Client: Which part of the target does this nanobody cover?

Consultant: It lies across a largely hydrophobic patch of strands, with neighboring loops and part of a helix, on a DUF4258 domain-containing protein from Planctomycetota. All the structures and binding outcomes here are model predictions rather than measurements.

Client: Here is the target sequence: MNLHDALIDWDEPDDENSNTGHIAEHGLTPDEVESALFDGDTTFDVSDSSGRPIAFGKTVTGRFIAIVFEVLNIADPLIVRPITAYEVSEPRK

And here is the starting nanobody: QVQLVESGGGLVQAGGSLRLSCAASGRTSSILIMAWFRQAPGKEREFVAAVFKNGLSGYADSVKGRFTISRDNAKNTVFLQMNSLKPEDTAVYYCAAETTLRGVTSEEDYDYWGQGTQVTVSS

Numbering runs sequentially along each chain, with no antibody scheme. What does the first step, V51L, do?

Consultant: The binder's Val51, in CDR2, only grazes the target's Ile74. With leucine the design ranks far worse, and the model cannot place it reliably. So faint a contact explains little, but valine may help hold CDR2 in shape.

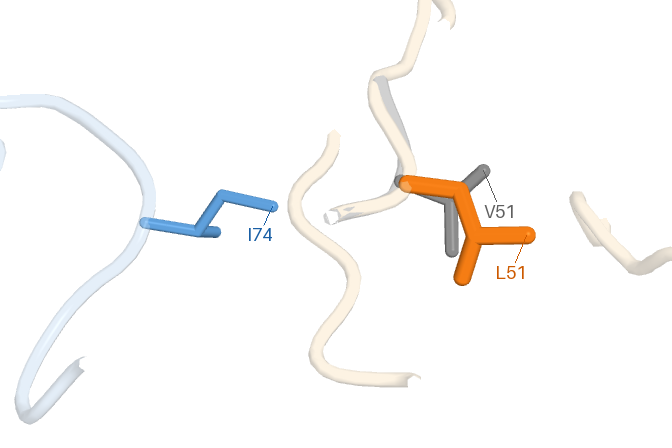
V51L beside target Ile74, with the old side chain gray, the new one orange and target residues blue. In every panel, a dashed line is a polar contact in that particular model; a bond that most other predictions lack is treated as absent in the text.

Client: What about L32N/S57Y/R102P?

Consultant: Leu32 in CDR1 rests on the target's Phe44. Ser57 in CDR2 brushes target Ile74, and Arg102 in CDR3 brushes target Leu3, His4 and Ala6. The combination is predicted to weaken binding greatly, and no dependable pose emerges. Asparagine is a polar partner for an aromatic ring, and proline restricts the backbone, but the blame cannot be divided.

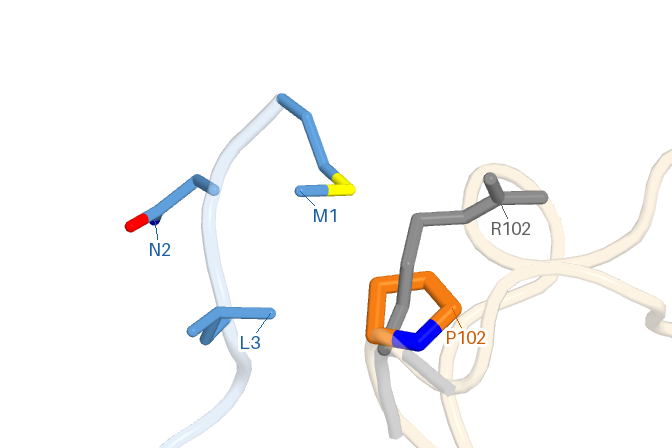
R102P laid onto the earlier pose, near target Met1, Asn2 and Leu3.

Client: And S30G?

Consultant: Ser30 in CDR1 has no lasting contact with the target. The variant scores about level with the starting design, which remains the working design. Glycine makes no steady contact either, so there is probably little to lose or gain.

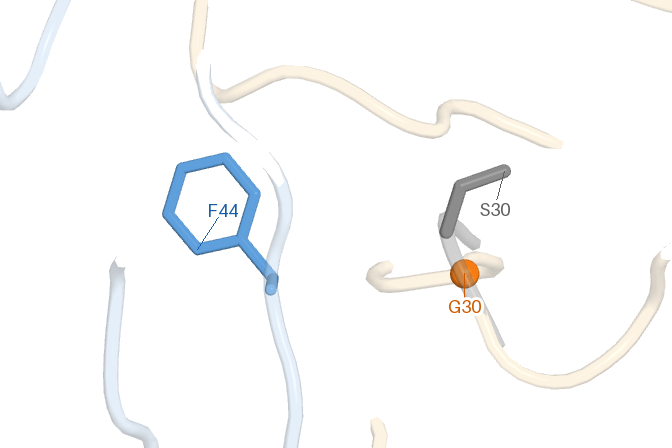
S30G, shown with target Phe44.

Client: How does K53V fare?

Consultant: Lys53 in CDR2 hydrogen-bonds to the backbone of target Phe44 and leans on target Val46. Valine ranks about the same and is not kept. It retains the Val46 contact without the hydrogen bond, which suggests that the bond and the charge are dispensable.

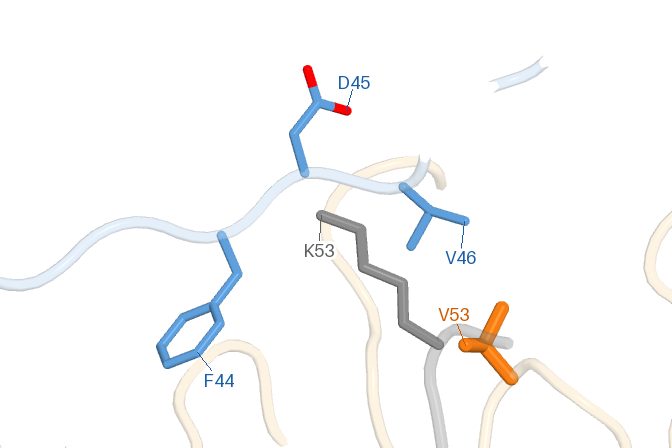
K53V with target Phe44, Asp45 and Val46.

Client: What happens with G58P?

Consultant: Gly58 in CDR2 sits at the fringe of target Ile74. Proline makes the design much less likely to bind, by the model, and leaves its placement uncertain. Its ring limits backbone angles and removes an amide hydrogen, which may distort this stretch.

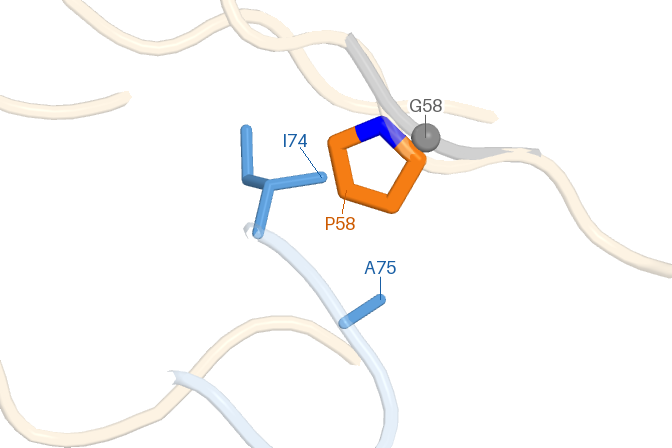
G58P laid onto the earlier pose, beside target Ile74 and Ala75.

Client: And G58E/L101M/T105S?

Consultant: Along with Gly58 near target Ile74, this changes two CDR3 residues: Leu101, nestled against target Leu37, Phe38 and Leu78, and Thr105, against target Ala75. The variant scores far below the working design, without a reliable pose. Glutamate brings charge near a nonpolar side chain, methionine is more flexible than leucine, and serine lacks threonine's methyl group. Any of these could contribute.

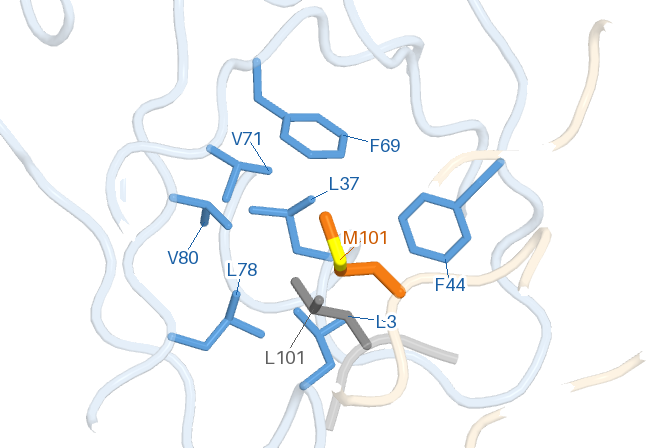
L101M among target Leu3, Leu37, Phe44, Phe69, Val71, Leu78 and Val80.

Client: What does K53P/S57Y/T105P do?

Consultant: Lys53 meets the target's Phe44 backbone and Val46, Ser57 skims its Ile74, and Thr105 lies on its Ala75. Together the replacements are expected to hurt badly, and the model settles on no clear complex. Prolines could bend both CDR2 and CDR3 out of shape. Tyr57 also appears in the earlier poor combination, though neither step isolates it.

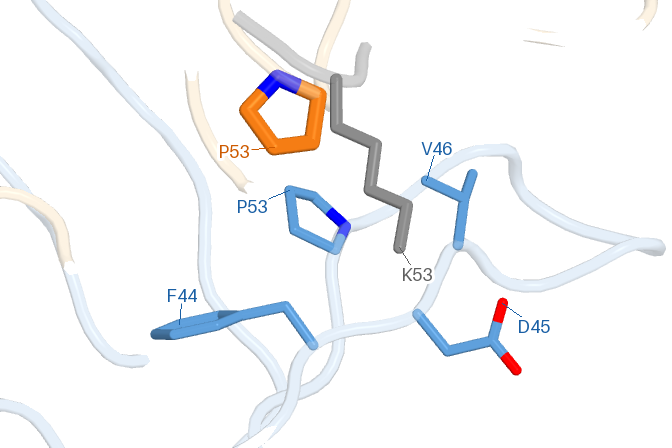
K53P laid onto the earlier pose, with target Phe44, Asp45, Val46 and Pro53.

Client: What about R102S alone?

Consultant: Arg102 makes only glancing contact with target Leu3, His4 and Ala6. Serine ranks far worse, with no trustworthy pose. Those contacts don't explain a loss this large; arginine may support the shape of CDR3 or complement the acidic target's charge.

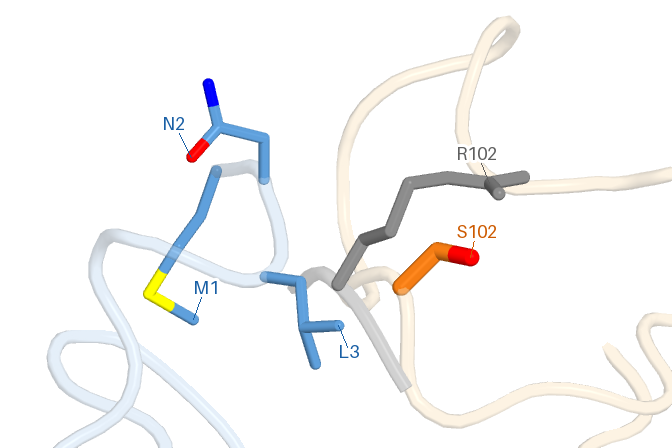
R102S near target Met1, Asn2 and Leu3.

Client: And F52W/S106P/D109R?

Consultant: Phe52 in CDR2 presses on target Val71 and Ile74, while Ser106 and Asp109 in CDR3 make no consistent contact. Predicted binding is much weaker, and the pose is unresolved. Tryptophan may be too bulky, or the proline and the charge reversal may disturb CDR3.

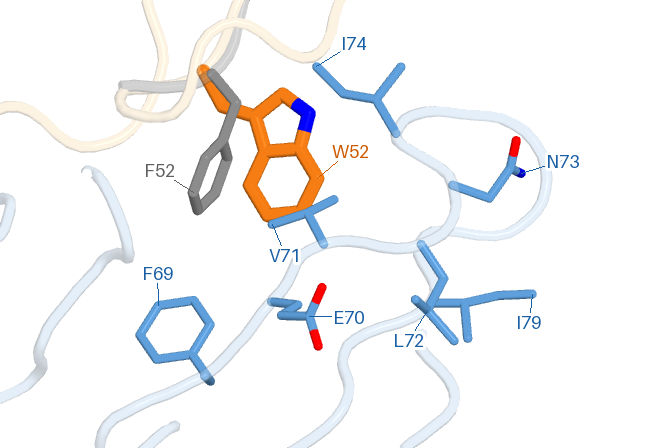
F52W laid onto the earlier pose, with target residues including Phe69, Val71, Ile74 and Ile79.

Client: How does V51S compare?

Consultant: This returns to Val51 and its marginal contact with target Ile74. Serine scores far below the working design and yields no reliable placement. Since a larger nonpolar residue and a smaller polar one both fare poorly, valine's compact, branched shape probably matters within the nanobody itself.

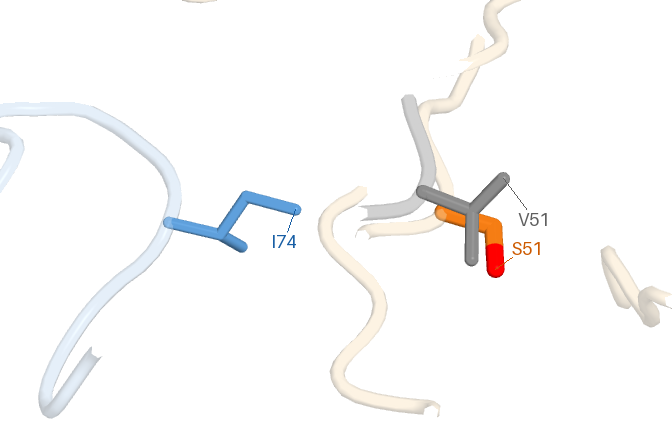
V51S beside target Ile74.

Client: What about L101T?

Consultant: Leu101 sits in the hydrophobic cluster of target Leu37, Phe38 and Leu78. With threonine the design is far less likely to bind, by the model, which finds no convincing pose. A shorter side chain bearing a hydroxyl would likely fill that site poorly.

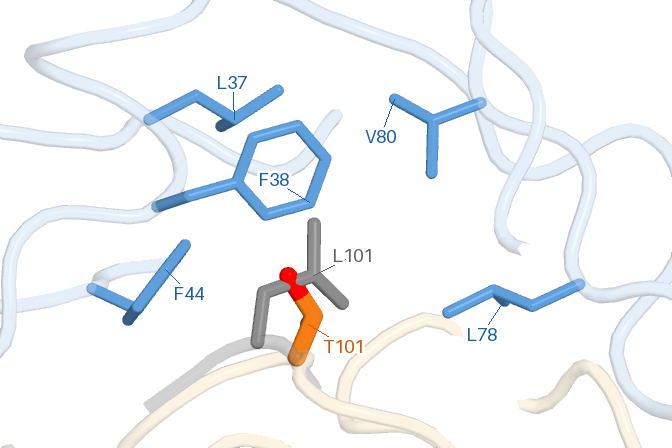
L101T laid onto the earlier pose, among target Leu37, Phe38, Phe44, Leu78 and Val80.

Client: And L101F?

Consultant: The same leucine, against target Leu37, Phe38 and Leu78, now becomes aromatic. This ranks worse, though by less than threonine, and again the pose is uncertain. Phenylalanine preserves the nonpolar character but is larger and flatter, so the site seems to select for shape too.

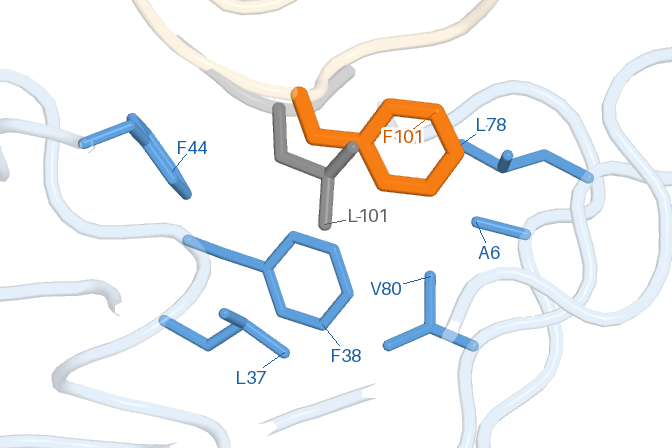
L101F laid onto the earlier pose, among target Ala6, Leu37, Phe38, Phe44, Leu78 and Val80.

Client: What does K53L do?

Consultant: It removes the lysine that bonds to the target's Phe44 backbone and touches its Val46. This is predicted to strengthen binding greatly, and the variant becomes the working design. Leucine lies along the target strand, against Phe44, Asp45 and Val46. Valine reaches only Val46, so the gain probably comes from a nonpolar side chain long enough to cover more of the strand.

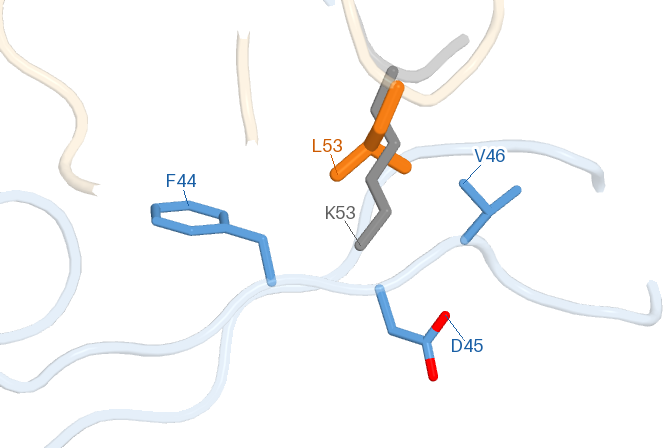
K53L with target Phe44, Asp45 and Val46.

Client: With Leu53 in place, what about N54D?

Consultant: Asn54 in CDR2 now lightly touches target Val46, Gly51 and Pro53. Aspartate scores below the working design and is dropped. It settles against target Pro53, and the binder's Leu101 picks up target Val80, so the contacts don't account for the decline. A negative charge may be unwelcome beside a nonpolar patch on an already acidic protein.

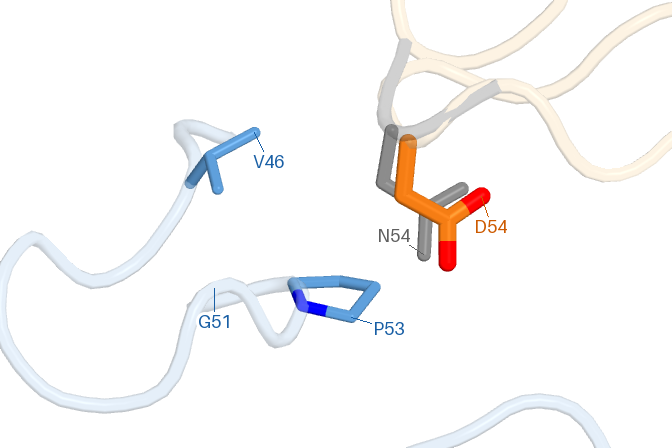
N54D with target Val46, Gly51 and Pro53.

Client: And L32F/F52L/G58Y?

Consultant: In the working design, Leu32 rests on target Phe44, Phe52 covers target Val71, Ile74 and Leu78, and Gly58 just reaches target Ile74. The combination ranks better, and all three replacements join Leu53 in the working design.

Phe32 spans the target's Phe44, Pro53 and Phe69, Leu52 keeps only Val71, and Tyr58 lies on Ile74 and Ala75. The pose also shifts. In CDR1, Arg27 forms a salt bridge with target Asp41, while Ser29 touches target Thr43 and makes a backbone hydrogen bond with target Phe44. In CDR3, Thr100 leaves target Gly40, Val104 leaves target Leu78, and Arg102 loses a backbone bond to target Asp5. Broader aromatic packing and a closer CDR1 may outweigh those losses, but no single replacement can be credited.

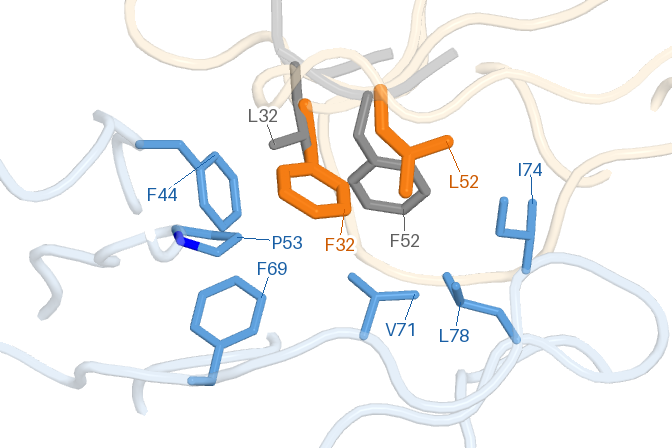
F52L and L32F with target Phe44, Pro53, Phe69, Val71, Ile74 and Leu78.

Client: What happens with L53F?

Consultant: Leu53 lies along target Phe44, Asp45 and Val46. Phenylalanine is expected to make little difference, so leucine stays. The ring keeps those contacts and adds target Pro53 and Phe69. The binder's Arg27 packs against target Asp41, and its Ser30 hydrogen-bonds to the backbone of target Asp41 and Thr42. However, Phe32 loses target Pro53, so the two rings may partly compete for the same surface.

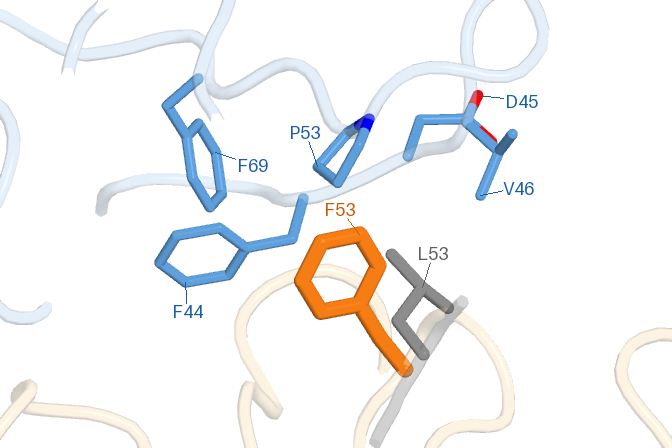
L53F with target Phe44, Asp45, Val46, Pro53 and Phe69.

Client: Which design comes out best overall?

Consultant: The one carrying L32F/F52L/K53L/G58Y, which ranks far better than the start and has a confidently modelled interface. Its sequence is: QVQLVESGGGLVQAGGSLRLSCAASGRTSSIFIMAWFRQAPGKEREFVAAVLLNGLSYYADSVKGRFTISRDNAKNTVFLQMNSLKPEDTAVYYCAAETTLRGVTSEEDYDYWGQGTQVTVSS

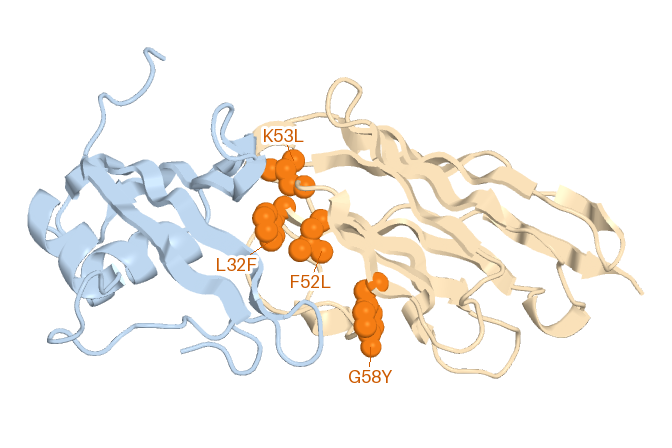
The final complex, with the target pale blue, the binder pale orange and side chains that differ from the start as orange spheres.

Client: So what does this target want from a binder?

Consultant: The predictions favor well-fitted nonpolar side chains across its strands. The clearest case is binder position 53, where leucine or phenylalanine covers the target from Phe44 to Val46. Phe32 on target Phe44, Pro53 and Phe69, Leu52 on target Val71, and Tyr58 on target Ile74 and Ala75 are favored as a set. Leu56 and Val104 add packing around target Ile74. Position 101 favors leucine, which in the final model meets target Leu37, Phe38 and Phe44.

Polar contacts line the edges. The binder's Arg27 pairs with target Asp41, Thr105 bonds to target Asp76, and Asp109 bonds to target His4. Backbone hydrogen bonds link Ser29 to target Phe44, and both Leu101 and Arg102 to target Ala6.

The predictions also favor keeping Val51 and Arg102, although both barely meet the target at the start. They argue against aspartate at 54, proline at 58, and threonine or phenylalanine at 101. The other prolines appear only in poorly ranked combinations, so they warrant caution without being individually to blame.